Editing a minibinder against a nucleotidyltransferase domain

The target is a polymerase beta nucleotidyltransferase domain-containing protein from the PVC group, possibly just one domain of it. All structures and outcomes here are computed, not measured.

Target sequence: MDDLSDIIERLVESEVDFVLVGGLAAVTHGSSMTTQDIDICCDFSSKNLLRIQAALAGLHPVHRMTTHQVPLELTETNSQALKNLYLDTDWGQLDCLGEILGLGSFEEVKQRSETIVLDGMECLILRIDALITAKEAMSRPKDIETIKQLKAIQRENT

Starting design: DEEEEKEERKAFVEQFIEELEELIDELEEEEDEEIAEKLRELLEDFKDGKLSPSELAEALEKLRKESTSSKAFNEVYRAMMALVGYFLPGGF

Folding the sequences together gives this model.
Amino acid sequence: MDDLSDIIERLVESEVDFVLVGGLAAVTHGSSMTTQDIDICCDFSSKNLLRIQAALAGLHPVHRMTTHQVPLELTETNSQALKNLYLDTDWGQLDCLGEILGLGSFEEVKQRSETIVLDGMECLILRIDALITAKEAMSRPKDIETIKQLKAIQRENT
Amino acid sequence: DEEEEKEERKAFVEQFIEELEELIDELEEEEDEEIAEKLRELLEDFKDGKLSPSELAEALEKLRKESTSSKAFNEVYRAMMALVGYFLPGGF
Repeated sequence: MDDLSDIIERLVESEVDFVLVGGLAAVTHGSSMTTQDIDICCDFSSKNLLRIQAALAGLHPVHRMTTHQVPLELTETNSQALKNLYLDTDWGQLDCLGEILGLGSFEEVKQRSETIVLDGMECLILRIDALITAKEAMSRPKDIETIKQLKAIQRENT
Repeated sequence: DEEEEKEERKAFVEQFIEELEELIDELEEEEDEEIAEKLRELLEDFKDGKLSPSELAEALEKLRKESTSSKAFNEVYRAMMALVGYFLPGGF
């Protein structure tokens, strides 16, 4: 948890434009699931992706989907066609998504987010209703219990 | 534009070519020269912009369904599908 919060702090300090999603967002809303990974939705402009790379300086980020541990080495040119970024770092896994199934583009995701304070800093988190919508759209058996938990939390907060 | 997008994709893909060619070489040595050649052609076509990410994913899935799954084939398949995953919408 401390390492995950430290990655988020790096992203905020580097002025990355992002929304916290996935398992960490669910836990932040009160889900009892465990997570060791950070998922964000973010603007996939080369400028924002290069800010992500700068935020991870010294953490030895590599593309996690390869066996050869290819280092993260983005340029303006090679970053412009990307829609996702899947990384391992010294402080944990970071997945960056440009769109969210069931929600749409980063701009649409931002409009369905809210500000939270995490370790004294402000960042955006996907609202609980949008998180439920996205998980239902993915239709994965592993998400059934988390969806039930999130719906129960949503009812208590109203 | 479409030509600019293909150039940008190629620049990213080139970072992974050595790993993918090594995996395909291992497949050729251990299993099936014909499948290895098909995978090389798909990789080259994708790198050169002759296949879109969606087209590569479809071709890889067709090969998976037509072949007898082996450990070596599954390693190449997973690596190439992971590469495709950078260019198609994802999920969390």

The 92-residue binder meets the target through helix 1, helix 4 and its C-terminal tail. On helix 1, E8, A11, F12, F16 and E19 lie along target loops between H63 and L82. On helix 4, the binder's Y86 hydrogen-bonds to target H63 and rests against target M65, L82, L85 and Y86, while the binder's backbone bonds to target K83, N84 and Y86. The last binder residue, F92, sits in a largely nonpolar pocket that includes target V21, L97, I100, L131 and M138.

Each trial edits the best design so far, called the incumbent, and is compared with it. Edits always name binder residues.

Trial 1. F87V+G91I is expected to reduce affinity sharply. Originally, the binder's F87 lies against target A81 and L82, and its G91 only grazes target L97 and M138. The variant has no reliable placement, so its contacts cannot be read. Valine may cover too little surface, or isoleucine may restrict the tail, but the two effects cannot be separated.

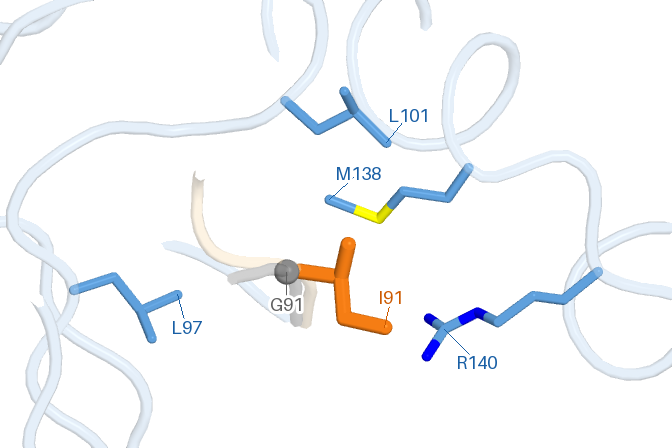
G91I near target L97, L101, M138 and R140, with the old side chain gray, the new one orange and target residues blue. The close-ups each come from a single predicted structure, whose polar contacts are dashed; only those that persist from model to model count as bonds in the text.

Trial 2. F92Y is predicted to be harmless, though no improvement, so the starting design stays. Phenylalanine fills the target's nonpolar pocket, whereas tyrosine finds no consistent contact. The binder's E19 also loses its hydrogen bond to the backbone of target H68. The contacts do not explain why these losses cost so little.

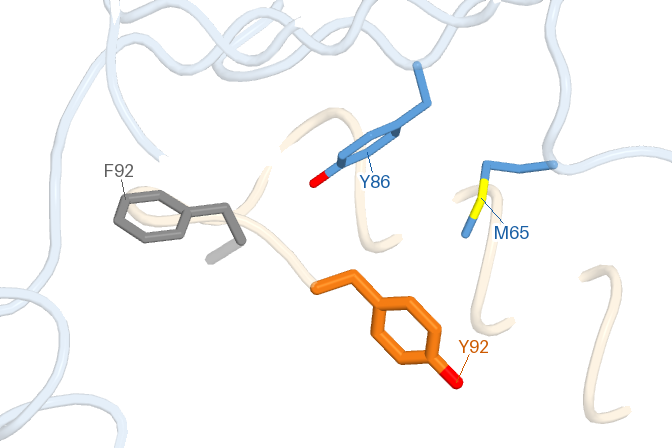
F92Y with target M65 and Y86, the old binder laid onto the new pose.

Trial 3. E8A is expected to enhance affinity and becomes the incumbent. Both glutamate and alanine touch target Q80 from helix 1, and the binder's F12 now also reaches target L74. Alanine favors helices and needs no water around a charge, so it may let this helix settle more snugly.

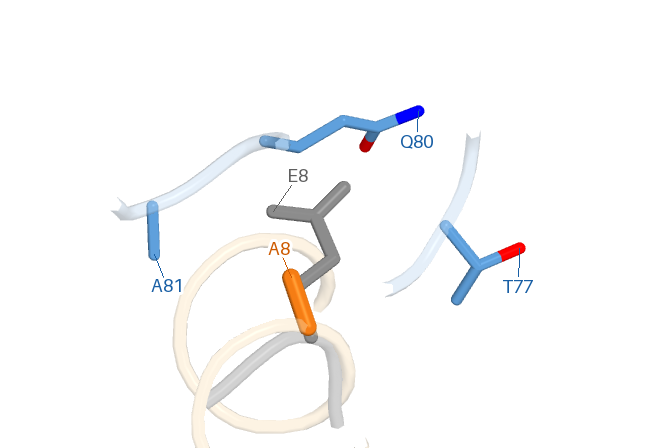
E8A beside target T77, Q80 and A81.

Trial 4. F16Y is predicted to be harmful and is dropped. The helix 1 ring stays against target H63 and T66 but loses V70, and the binder's F12 parts from target N78. The added hydroxyl finds no hydrogen bond with the target, and the longer side chain may simply fit less well.

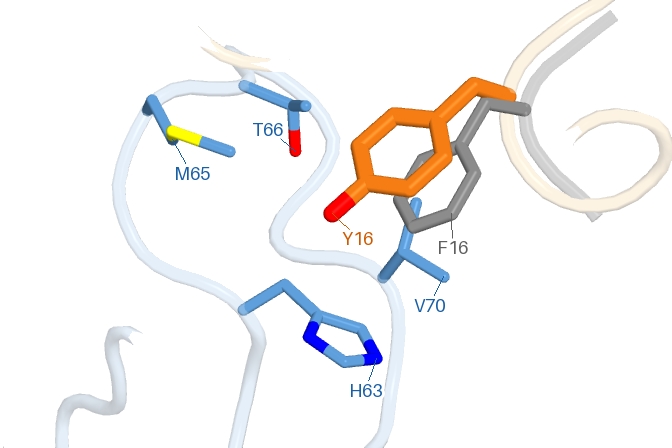
F16Y among target H63, M65, T66 and V70.

Trial 5. With A8I+F92M, predicted affinity falls steeply. Isoleucine keeps target Q80 and adds A81. Methionine retains only L97 and M138 of the target pocket, and the binder's Y86 loses target L82. The emptier pocket is a tempting explanation, but trial 2 tolerated leaving it, so neither edit can be singled out.

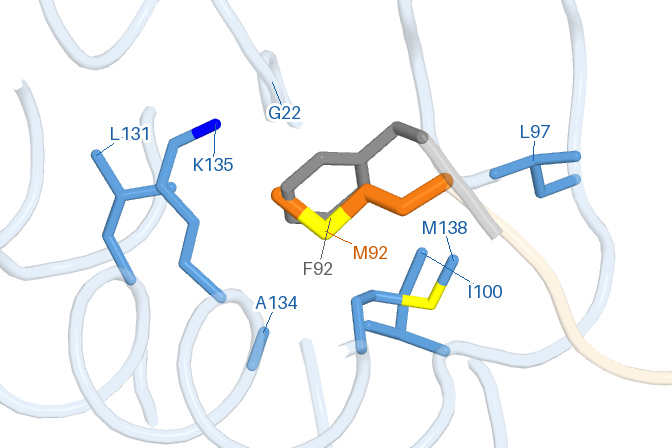
F92M with target G22, L97, I100, L131, A134, K135 and M138.

Trial 6. F12M is expected to reduce affinity. Phenylalanine spans target H63, L74, N78 and L82, while methionine holds only N78 and L82. The binder's Q15 gains a hydrogen bond to the backbone of target E73, and its Y86 gains contact with target N84, without making up the difference. A flexible chain probably covers this patch less well than a flat ring.

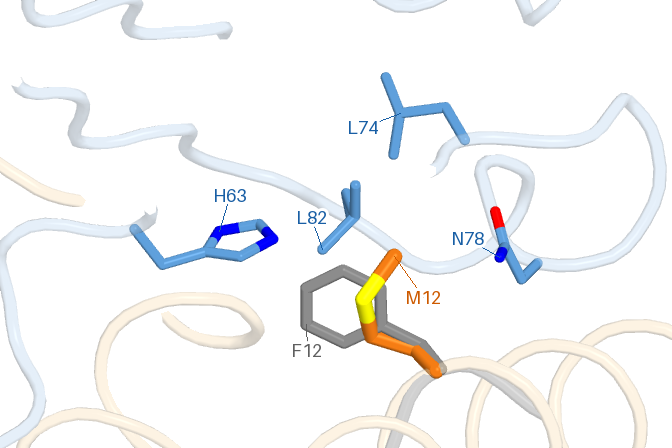
F12M among target H63, L74, N78 and L82.

Trial 7. F12Y is predicted to be very harmful. Tyrosine keeps target H63, N78 and L82 and even hydrogen-bonds to H63, but like methionine it loses L74. Burying a hydroxyl may cost more than the bond repays, although the modest contact changes hardly account for so large a drop.

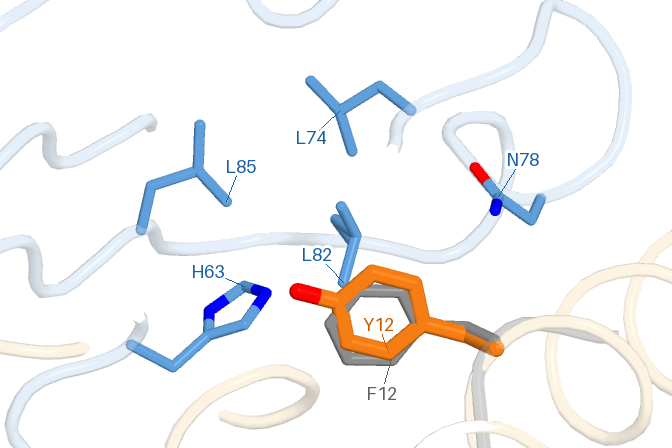
F12Y with target H63, L74, N78, L82 and L85.

Trial 8. F92Y, now on the incumbent carrying E8A, again leaves predicted affinity about level and is not kept. This time tyrosine stays against target V21, G22, L97 and I100, while giving up the remaining pocket contacts and the backbone bond to R140. Different placements with similar outcomes suggest that the tail's exact position is uncertain.

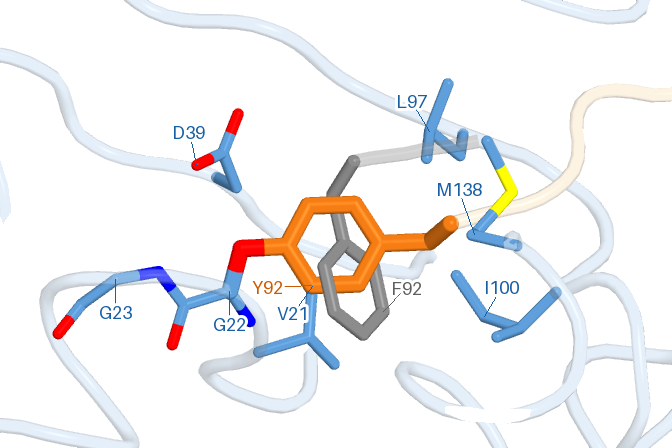
F92Y with target V21, G22, G23, D39, L97, I100 and M138.

Trial 9. A82G+G90D is predicted to be helpful, and both edits enter the incumbent. On helix 4, glycine loosens alanine's contact with target M65. In the tail, G90 only brushed the target, whereas D90 hydrogen-bonds to target Y86 and pairs its backbone with that of target L101. The binder's P89 gains target K83, and its F92 trades target D39 and M138 for L126 and a backbone bond to K135. Aspartate plausibly fastens the tail, but neither edit is tested alone.

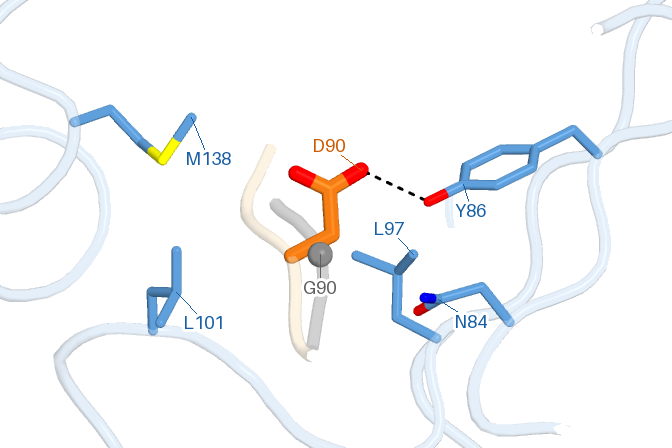
G90D near target N84, Y86, L97, L101 and M138.

Trial 10. P89S is expected to reduce affinity greatly. The tail's proline lies against target K83, E99 and L101, but with serine the binder cannot be placed with any certainty. Proline restricts backbone rotation, so it may hold the tail in a shape that the more flexible serine cannot maintain.

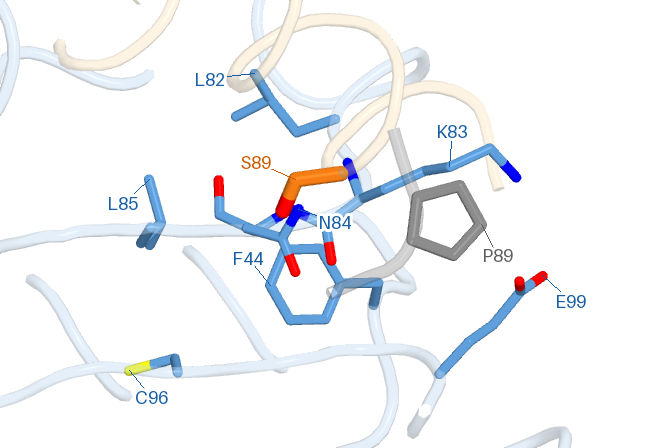
P89S, the variant laid onto the earlier design's pose, with target F44, L82, K83, N84, L85, C96 and E99.

Trial 11. F16H is expected to enhance affinity and joins the incumbent. Histidine preserves phenylalanine's contacts with target H63, T66 and V70 and adds a hydrogen bond to T66. Along helix 1, A8 gains target A81, E19 gains target Q69, and Q15 bonds to the backbone of target E73. Set beside F16Y, this suggests that the site suits a compact ring with its polar atoms in the ring itself.

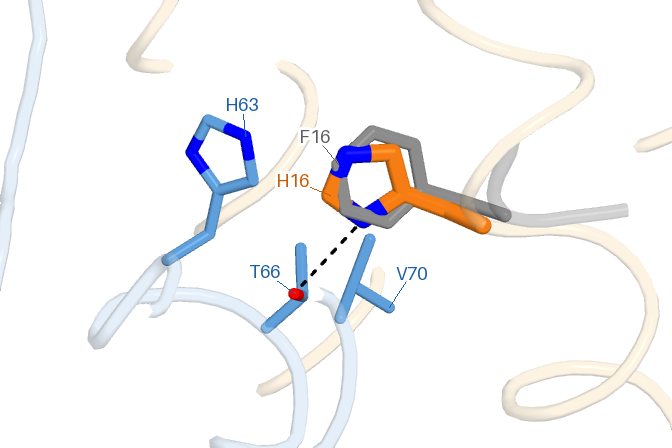
F16H among target H63, T66 and V70.

Trial 12. F87Y is predicted to be neutral and is not adopted. Either ring rests on target A81 and L82 from helix 4, so the hydroxyl seems to have room but no partner. Elsewhere, target A81 exchanges the binder's A8 for its E5, the binder's P89 gains target L101, and the binder's Y86 loses a bond to the backbone of target M65.

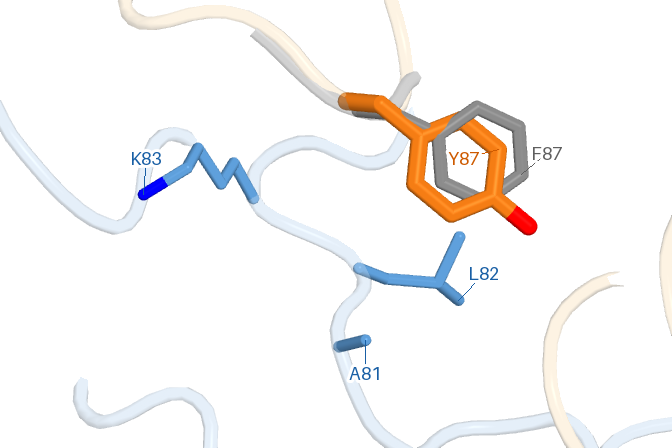
F87Y beside target A81, L82 and K83.

Trial 13. G85S makes little difference to expected affinity, and glycine stays. Serine preserves this helix 4 position's backbone hydrogen bonds to target N84 and Y86 and adds contact with that tyrosine. Because the bonds come from the main chain, a small side chain can apparently be added without disturbing them.

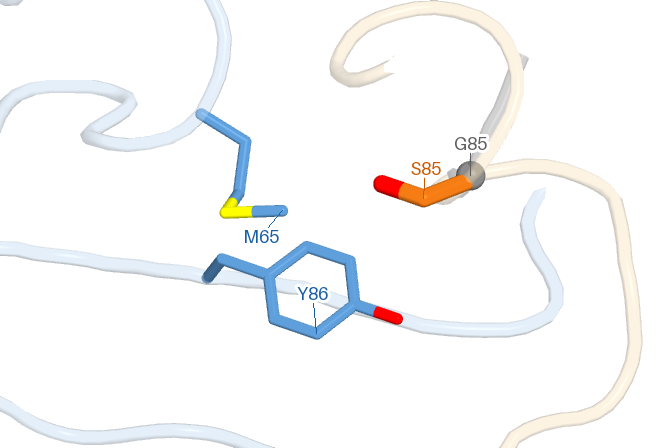
G85S near target M65 and Y86.

Trial 14. E19D is predicted to be harmless, but does not displace the incumbent. Glutamate on helix 1 lies along target T67, Q69 and V70. The shorter aspartate reaches only T67, though it hydrogen-bonds there. The new bond may roughly offset the lost surface.

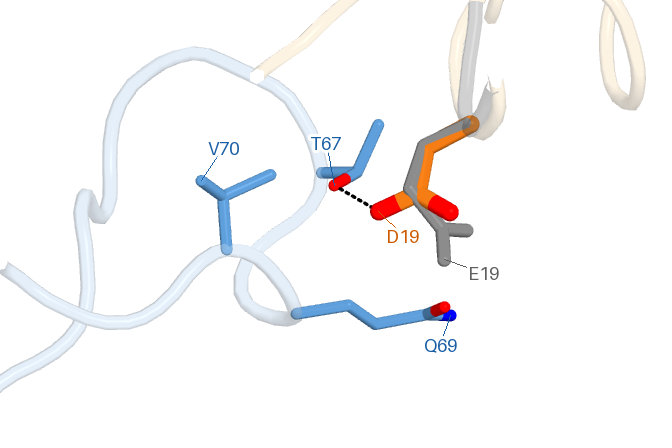
E19D with target T67, Q69 and V70.

Trial 15. Y86W brings a large loss in predicted affinity. The binder's tyrosine hydrogen-bonds to target H63 and to the backbone of target M65 and Y86. Tryptophan loses those bonds and the contacts with target M65 and L85, though it touches target T66 and keeps the backbone pairing with target K83 and N84. The binder's H16 also loses its hold on target T66. The bulkier ring, lacking a hydroxyl, probably fits poorly and unsettles its neighbor.

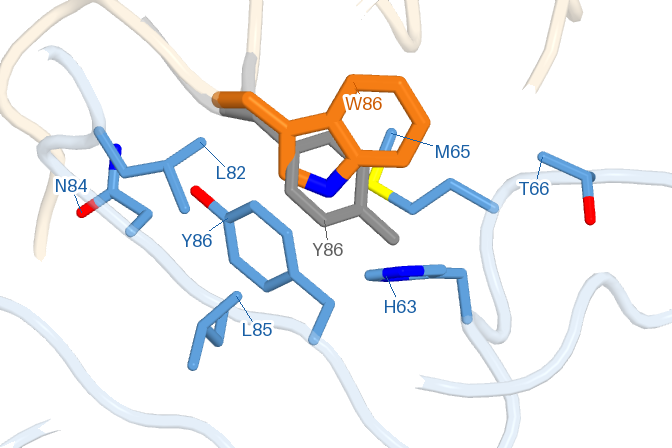
Y86W among target H63, M65, T66, L82, N84, L85 and Y86.

Trial 16. A79R leaves expected affinity essentially unchanged and is set aside. Alanine on helix 4 touches target T66, and arginine keeps that contact while hydrogen-bonding to the T66 backbone. Fixing a long, mobile side chain in place may cost about as much as the bond provides.

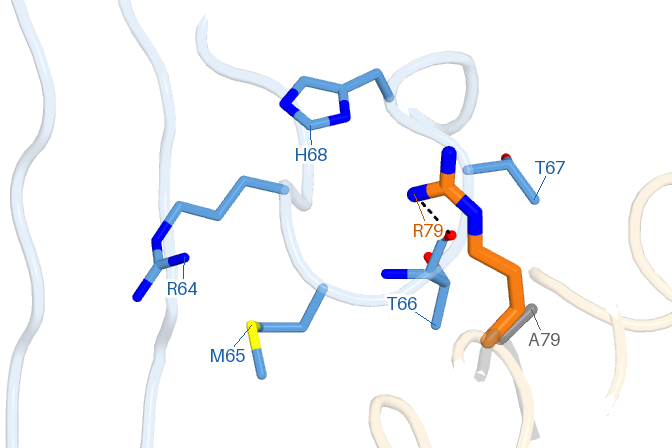
A79R beside target R64, M65, T66, T67 and H68.

Trial 17. A79K+L88F is predicted to be harmful. Lysine bonds to the backbone of target T66, as arginine did, and also touches T67. In the tail, phenylalanine merely retains leucine's backbone bond to target N84. The binder's Y86 and F92 lose hydrogen bonds to target M65 and K135 respectively, and its P89 leaves target K83. The tail may have shifted, but either edit could be responsible.

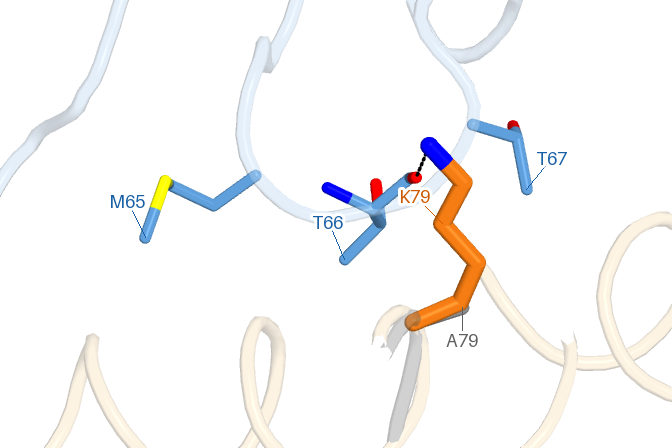
A79K beside target M65, T66 and T67.

Trial 18. A11G+F87L is expected to reduce affinity severely. Glycine gives up alanine's contact with target N78, while leucine still covers target A81 and L82. The binder's H16 loses target H63 and its bond to T66, and its Q15 lets go of target E73. Glycine may loosen helix 1, though leucine's share of the predicted loss is unknown.

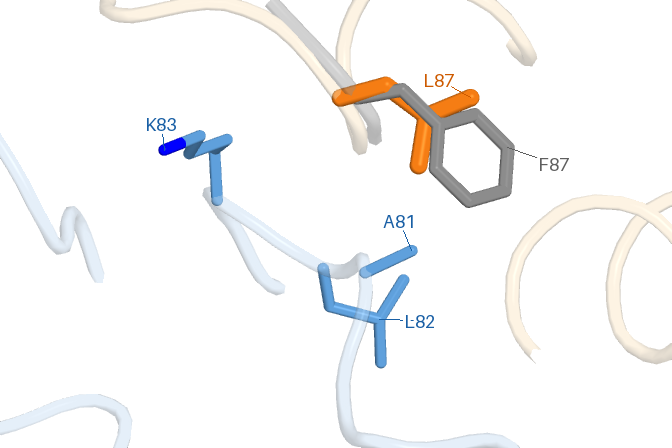
F87L beside target A81, L82 and K83.

The best design overall is the incumbent from trial 11, carrying E8A+F16H+A82G+G90D. It is predicted to bind far better than the start, with a confidently modelled interface.

Final design: DEEEEKEARKAFVEQHIEELEELIDELEEEEDEEIAEKLRELLEDFKDGKLSPSELAEALEKLRKESTSSKAFNEVYRAMMGLVGYFLPDGF

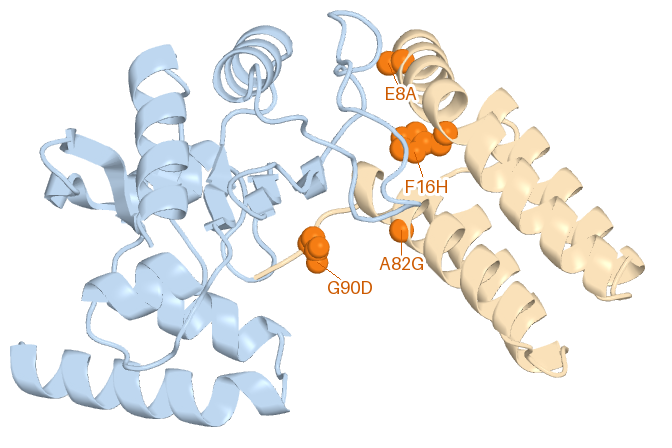
The whole final complex, with the target pale blue, the binder pale orange and side chains that differ from the start as orange spheres.

Against this target, the predictions favor a binder that covers the surface around target H63, T66 and L82 with well-fitted rings. On helix 4, that means tyrosine at binder position 86, combining nonpolar contact with hydrogen bonds, and either phenylalanine or tyrosine at 87. On helix 1, they favor phenylalanine at 12, histidine at 16 to bond with target T66, and alanine over glutamate at 8.

In the binder's tail, they favor proline at 89 and aspartate at 90, the latter supported only together with glycine at 82. Phenylalanine at 92 fills the target's nonpolar pocket, although tyrosine fares about as well. Binder positions 19, 79 and 85 accept the single edits tried without predicted gain.

The predictions argue against tryptophan at binder position 86, serine at 89, tyrosine or methionine at 12, and tyrosine at 16. Aliphatic residues at 87, glycine at 11, isoleucine at 8 or 91, methionine at 92, lysine at 79 and phenylalanine at 88 are suspect only as members of unfavorable pairs. An extra hydrogen bond is not enough in itself, and looks most useful when the surrounding fit survives.